The target was Holliday junction resolvase.

Target sequence: MASKEHDDLCMKAAKFLKNNGFSVVFDDRYQASTGTGEQPDAIGFRNGVSCLVECKVSRSDFLADKKKHFRLNPESGMGDWRFFLCPKDMIHPDEIPEGWGLLYDTGKQIRKVKGFPPNTQWFKKPFQANKQAECDFMYGALRRLQIRGHFDEIYEKLD

Starting minibinder: GKKSFIIKAKFDADVDILITNVQIFDENGEELPELYQEVDKRIEELDDDPEFDEILEELKEYKDSPEIDKVYKRLNKLLKKVIKKMLKEKFG

Computed backbone of the complex, before any changes:
């Protein structure tokens, strides 16, 4: 079971994604079978672009993250854009893997420390995300709506 | 001549944390993203500003009240004040 601190950070990551134009956003309460074992703490989707946020509440969790298969083999990972989010100063900008960005939770704000796209040019992707894994992830979410009887809402007119 | 800028600020405070997006444009409507690193530093300094603390408390207090709009206006004014001060220091 994830800690309260981690759950709070994942909710903040999801809010950050929504505020930055990712209109479809998941936090860590949704877990999917994607074939890679990756379970994003938060992931957002725009037309043609995805952004993953990994939330770290301790240095030991950050260091352990580097050993995961989808980190050692970045092409297997989700997210065209990838950020760590942590409490202020817990991860140094020089420690993050190449291509990853960094966000801080100061307790009052989310700060853009490294890797945020200049001119909000999200199409200039640092990674080529595993699109099969993302497709399986999104399929699982749509399947849950189907099973629960909410899928037909997609046919209703948007106001 | 005097330089003028257009400042557009967007924020969300739904989880007791401020998330901001600030865009700065010159008088011709061209975005100036080279300023955003300094903008981010100046917005971070709000963590030490007592007026910012007051605004965060008011956001919590009035979360479901129509008076929240007055708090949003106060926050927007504070953010723009910070950015205008930065622009004055950089460009006179």
């Amino acid at each position: 079971m994830a800690s309260k601190e981690h759950d709070d950070l994942c909710m903040k990551a999801a809010k950050f994604l929504k505020n930055n134009g990712f209109s479809v956003v998941f936090d860590d309460r949704y877990q999917a079978s994607t074939g890679t074992g990756e379970q994003p703490d938060a992931i957002g989707f725009r037309n043609g672009v995805s952004c993953l946020v990994e939330c770290k509440v301790s240095r030991s969790d950050f260091l352990a993250d580097k050993k995961k298969h989808f980190r050692l083999n970045p092409e297997s990972g989700m997210g065209d854009w990838r950020f760590f989010l942590c409490p202020k100063d817990m991860i140094h900008p020089d420690e993050i893997p190449e291509g990853w960005g960094l966000l801080y939770d100061t307790g009052k704000q989310i700060r853009k420390v490294k890797g945020f796209p200049p001119n909000t040019q999200w199409f200039k992707k640092p990674f080529q995300a595993n699109k099969q894994a993302e497709c399986d992830f999104m399929y699982g979410a749509l399947r849950r709506l189907q099973i629960r009887g909410h899928f037909d809402e997609i046919y209703e007119k948007l106001d | 001549g005097k330089k003028s800028f257009i400042i557009k600020a967007k924020f969300d405070a739904d989880v007791d944390i401020l998330i901001t997006n600030v865009q700065i444009f010159d008088e011709n409507g061209e975005e100036l993203p080279e300023l955003y690193q300094e903008v981010d530093k100046r917005i971070e300094e709000l963590d030490d500003d007592p007026e910012f603390d007051e605004i965060l408390e008011e956001l919590k207090e009035y979360k479901d009240s129509p008076e929240i709009d007055k708090v949003y206006k106060r926050l927007n004014k504070l953010l723009k004040k910070v950015i205008k001060k930065m622009l004055k220091e950089k460009f006179g």

All structures and effects on binding described here were computed by a prediction model, not measured in a laboratory.

Trial 1, D40E, was predicted to be advantageous. In the binder's first helix, Asp40 had only rested against target Lys112, whereas Glu40 formed salt bridges with both Arg111 and Lys112 and a backbone hydrogen bond with Arg111. The extra methylene probably let the carboxylate reach these two positive side chains on the target's strand. This variant became the best design so far.

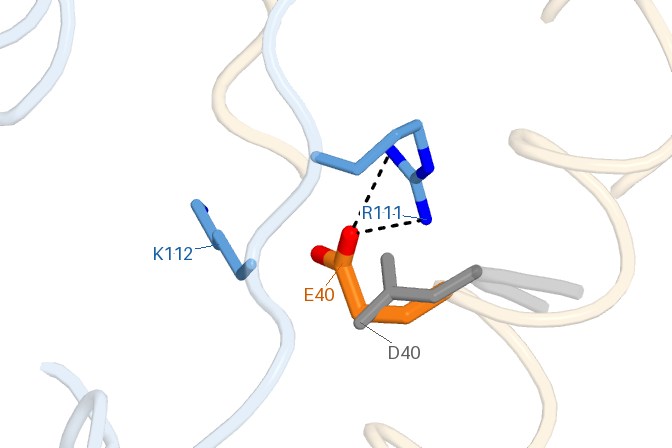
D40E beside target Arg111 and Lys112, with the old side chain in gray, the new one in orange and target residues in blue. Here and below, any dashes link polar atoms that lie close in one sampled model; the discussion ignores those that don't recur across predictions.

In trial 2, I19F was predicted to bind worse. Ile19, on the binder's second strand, lay against target Lys15, Phe16, Asn19 and Ile110. Phenylalanine touched the same residues, but neighbouring binder residues Thr20 and Asn21 lost backbone hydrogen bonds to the target. The larger ring may have nudged the strand out of place, and isoleucine was kept.

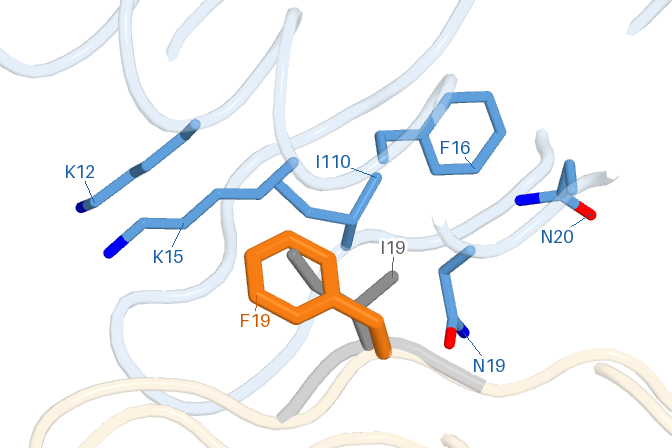
I19F among target Lys15, Phe16, Asn19 and Ile110.

Trial 3 combined L18V+E31A+E40R+F52E and was predicted to be severely damaging. The variant could not be placed reliably on the target, so there were no new contacts to interpret. Arginine at binder position 40 would plausibly repel target Arg111 and Lys112, but any of the four substitutions could have contributed. None was retained.

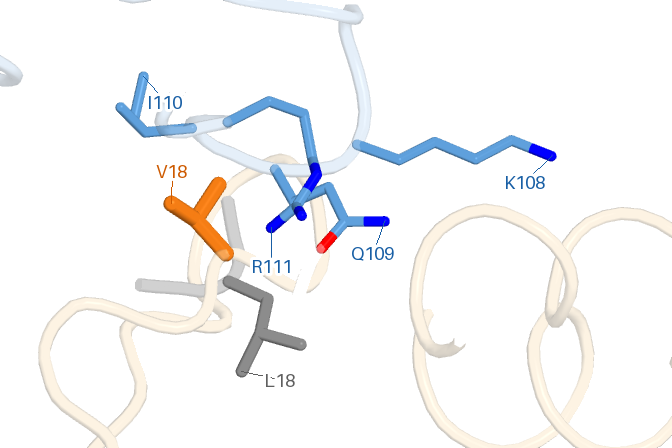
L18V near target Lys108, Gln109 and Ile110, with the variant superimposed on the earlier design's pose.

E31L, in trial 4, was predicted to be damaging and was dropped. From a binder loop, Glu31 had hydrogen-bonded to the backbone of target Asn119 and Thr120. Leucine still touched Thr120, but its hydrocarbon side chain could not form such bonds. New contacts between binder Tyr36 and target Phe116 and Pro117 apparently did not compensate.

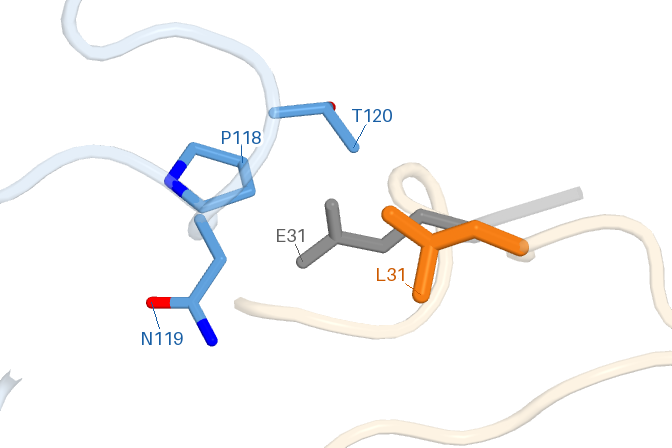
E31L next to target Pro118, Asn119 and Thr120.

With F52H, trial 5 was predicted to bind far worse. Phe52, in the binder's second helix, had packed against target Lys108, which histidine only grazed. Lysine has a long hydrocarbon stem beneath its charge, and that stem probably suited a phenyl ring better than a smaller, more polar one. Phe52 stayed.

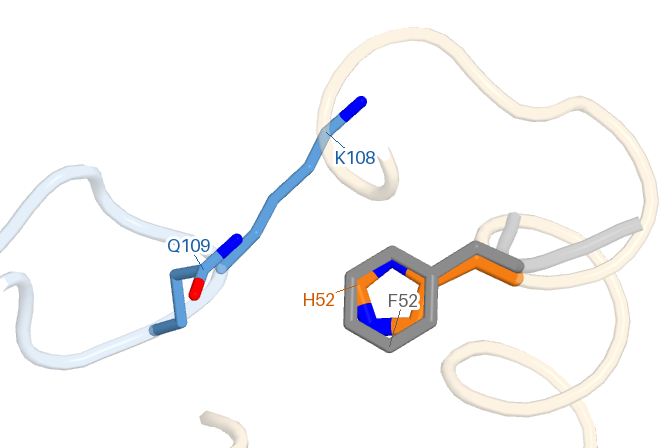
F52H beside target Lys108 and Gln109.

Trial 6, I17G+I19D, was predicted to be strongly damaging. Binder Ile17 had contacted target Lys12, Lys108, Gln109 and Ile110, and glycine kept only a marginal contact with Lys108. Binder Asp19 hydrogen-bonded to target Asn19 but no longer reached Lys15 or Ile110. Stripping nonpolar surface from the second strand was the likely problem, although the two effects could not be separated. Both were discarded.

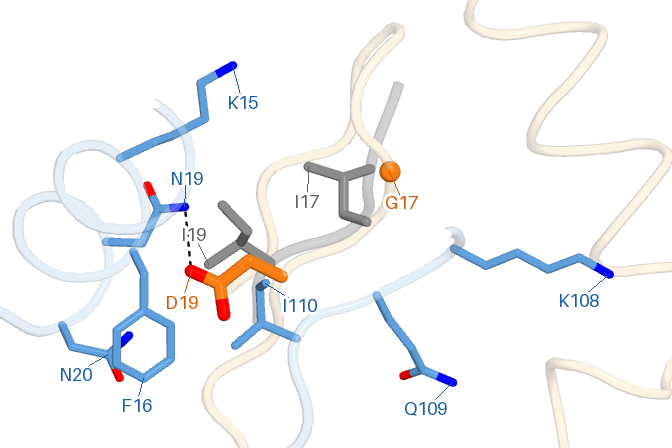
I17G+I19D with target Lys15, Phe16, Asn19, Lys108 and Ile110.

In trial 7, I17Q+D47E was predicted to bind much worse and was set aside. Binder Gln17 gained a hydrogen bond to the backbone of target Lys12 but gave up packing against Lys108 and Gln109. In the binder's first helix, Glu47 preserved the aspartate's hydrogen bonds with target Thr106, Lys108 and Gln109. The contacts therefore pointed toward position 17, without clearing D47E.

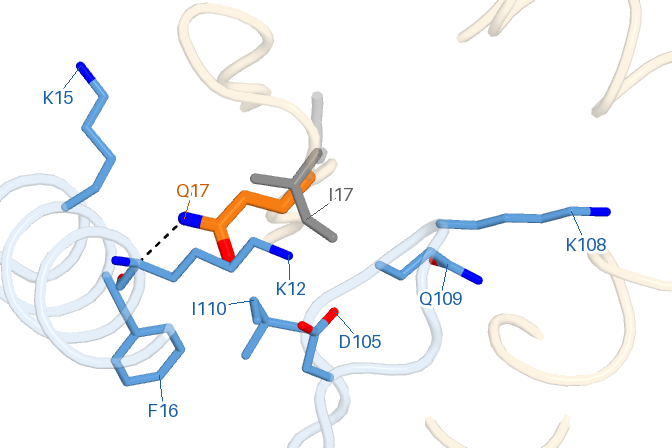
I17Q among target Lys12, Lys108, Gln109 and Ile110.

Trial 8, D12A+I43L, was predicted to bind better. On the binder's first strand, Ala12 settled against target Asn19, which aspartate had scarcely reached. Leu43, in the first helix, kept isoleucine's backbone hydrogen bond with target Gln109 and its packing against Arg111. Nearby hydrogen bonds shifted, including a new one from binder Thr20 to target Arg111, but the contacts offered no clear explanation. Both substitutions joined D40E in the best design so far.

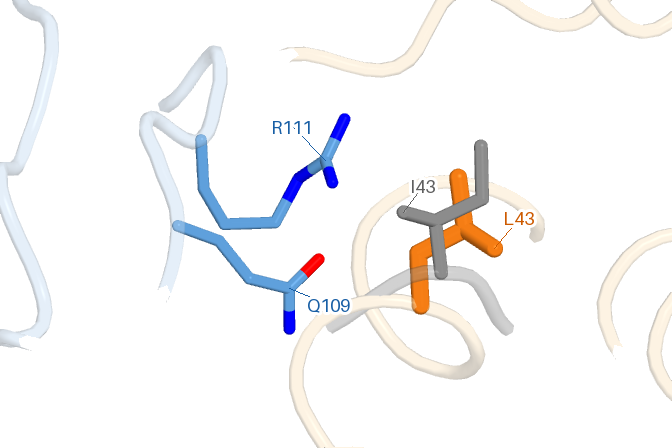
I43L beside target Gln109 and Arg111.

A12D+D14E+I17T+Q23R, in trial 9, was predicted to be highly advantageous. The restored binder Asp12 now formed a salt bridge with target Lys15, while Glu14, in the adjoining loop, kept that position's bridge to the same lysine and also reached Met11. Binder Thr17 touched only target Gln109 and Ile110, and binder Arg23 packed against target Asn119, which glutamine had merely brushed.

Elsewhere, binder Val15 gained contacts with target Met11 and Lys12. A closer fit of this loop against the target's helix, with two carboxylates around Lys15, may explain the gain, though no substitution was isolated. This became the best design so far.

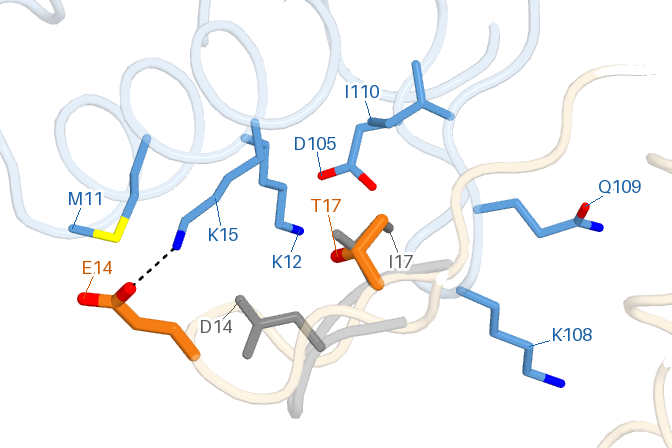
D14E and I17T with target Met11, Lys12, Lys15, Gln109 and Ile110.

Trial 10, the reversion L43I, was predicted to bind far worse. Isoleucine kept the backbone hydrogen bond with target Gln109 but lost the packing against Arg111, and binder Glu44 lost its packing against target Lys88. Since the two side chains are isomers, shape was the likely cause. Isoleucine had reached Arg111 in an earlier design, so that contact seemed to depend on its surroundings. Leu43 was retained.

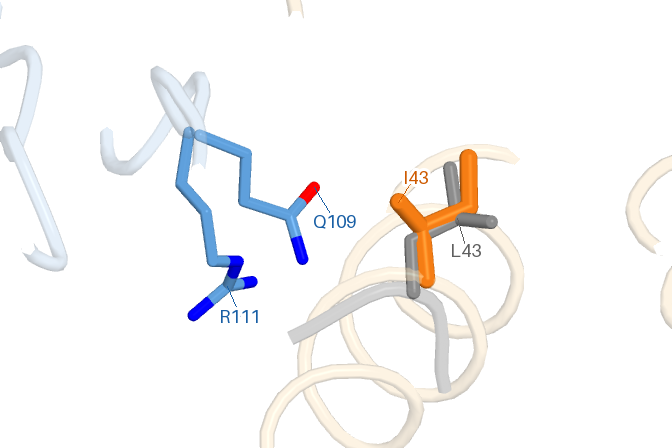
L43I next to target Gln109 and Arg111.

In trial 11, E40D+D53W was predicted to be very damaging. Binder Asp40 still contacted target Lys112 but lacked the salt bridge to Arg111. In the binder's second helix, Trp53 replaced a salt bridge to target Lys108 with simple packing. Losing two charge pairs probably outweighed anything the large ring added, and neither substitution was kept.

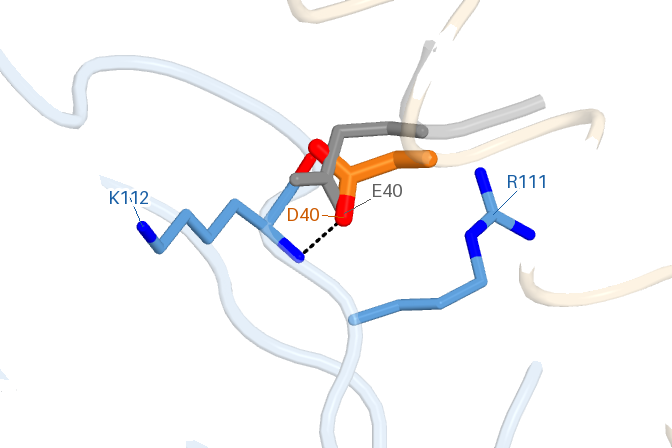
E40D beside target Arg111 and Lys112.

Trial 12, E31D+L46N, was predicted to bind much worse and was not carried forward. Both original residues had been only marginally in contact with the target. Binder Asp31 now touched target Pro118, while Asn46 made no consistent contact, and binder Glu40 lost its salt bridge to target Arg111. The local contacts explained little, though asparagine, a poorer helix former than leucine, might have unsettled the first helix.

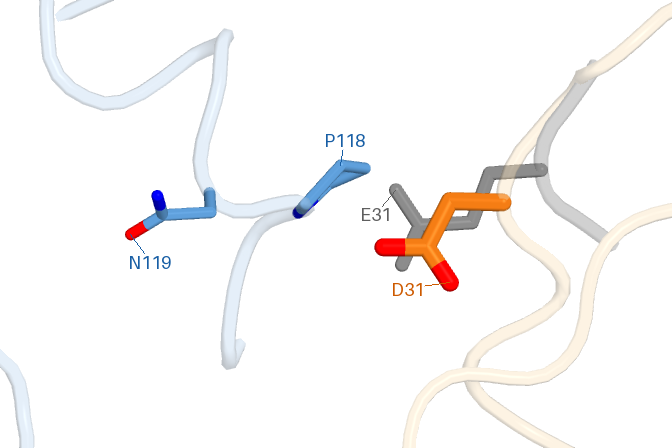
E31D near target Pro118 and Asn119, with the old binder superimposed on the new pose.

T17N, in trial 13, was predicted to be strongly damaging. Asparagine actually made more contacts than threonine, including hydrogen bonds to target Lys12, Asp105 and the Gly107 backbone. However, binder Asp12 lost its salt bridge to target Lys15, and both Asp12 and Glu14 stopped packing against that lysine. The local gains seem to have come at the expense of a more valuable arrangement nearby, so Thr17 stayed.

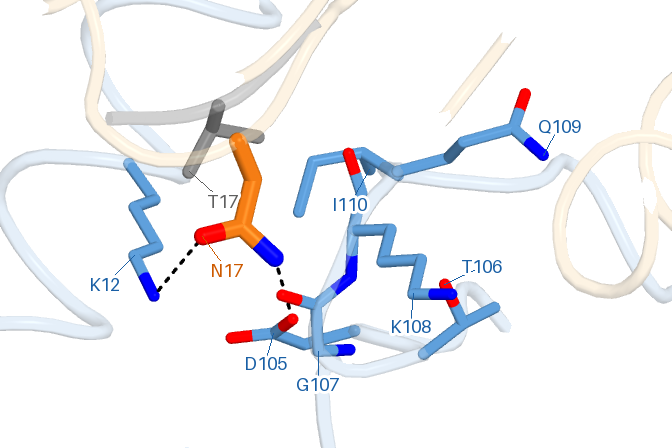
T17N among target Lys12, Asp105, Gly107, Gln109 and Ile110.

Trial 14, T17Y+T20W+E40Y+L46Q, was predicted to bind far worse. All three new binder aromatics found partners: Tyr17 lay against target Lys12, Lys108 and Ile110, Trp20 hydrogen-bonded to target Gln109, and Tyr40 to target Lys112. Binder Gln46 had no stable partner. The salt bridges from binder positions 12 and 40 to target Lys15 and Arg111 both disappeared, suggesting that added bulk could not replace charge pairing. The set was discarded.

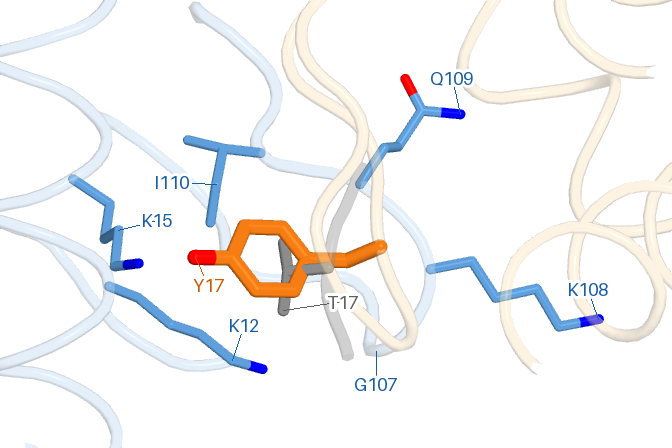
T17Y beside target Lys12, Lys108 and Ile110.

In trial 15, E40S was predicted to be severely damaging. Serine still hydrogen-bonded to the backbone of target Lys112 and touched Arg111, but could not form the salt bridge. Together with trial 1, this suggested that binder position 40 needed both negative charge and reach. Glu40 was kept.

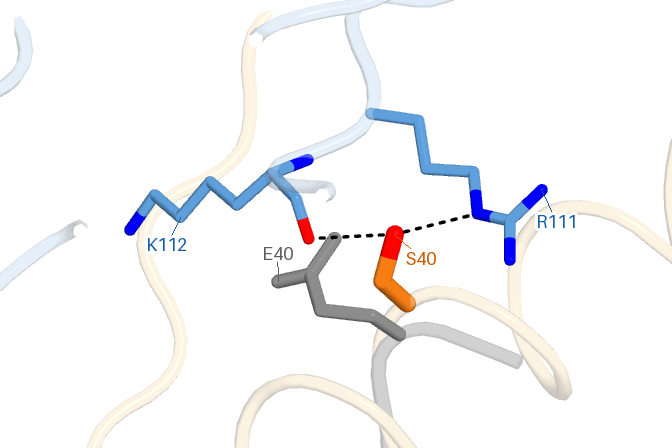
E40S next to target Arg111 and Lys112.

The best design overall came from trial 9 and carried D14E+I17T+Q23R+D40E+I43L relative to the start. It was predicted to bind far better than the starting design, with a confidently modelled interface.

Final sequence: GKKSFIIKAKFDAEVDTLITNVRIFDENGEELPELYQEVEKRLEELDDDPEFDEILEELKEYKDSPEIDKVYKRLNKLLKKVIKKMLKEKFG

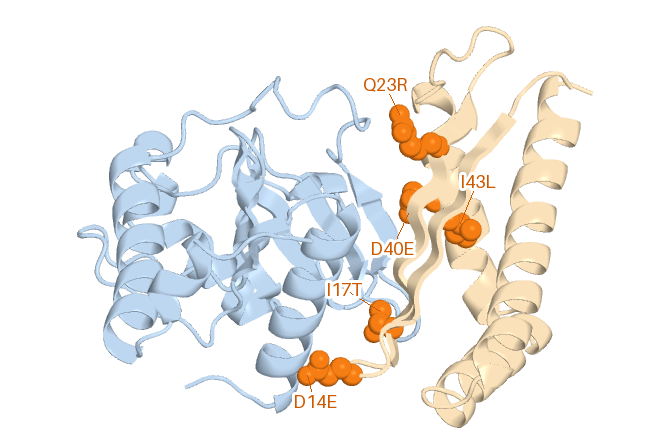
The whole final complex, with the target in pale blue, the binder in pale orange and side chains that differ from the start as orange spheres.

For this target, the predictions favored acidic side chains placed to reach its basic ones. The clearest case was binder Glu40 against target Arg111. Binder Asp12 and Glu14 likewise paired with target Lys15, Glu44 with target Lys88, and Asp53 with target Lys108. Among these charge pairs, binder Leu18 bonded backbone to backbone with target Lys108 and Ile110, and binder Asp47 hydrogen-bonded to target Thr106 and Gln109.

The favored packing residues on the binder were isoleucine at 19, leucine at 43 and phenylalanine at 52, with a compact beta-branched residue such as threonine at 17. The predictions argued against shortening or neutralizing Glu40, swapping Ile19 for a bulky ring, making Phe52 polar or Glu31 nonpolar, and adding local hydrogen bonds at the cost of the contacts around target Lys15.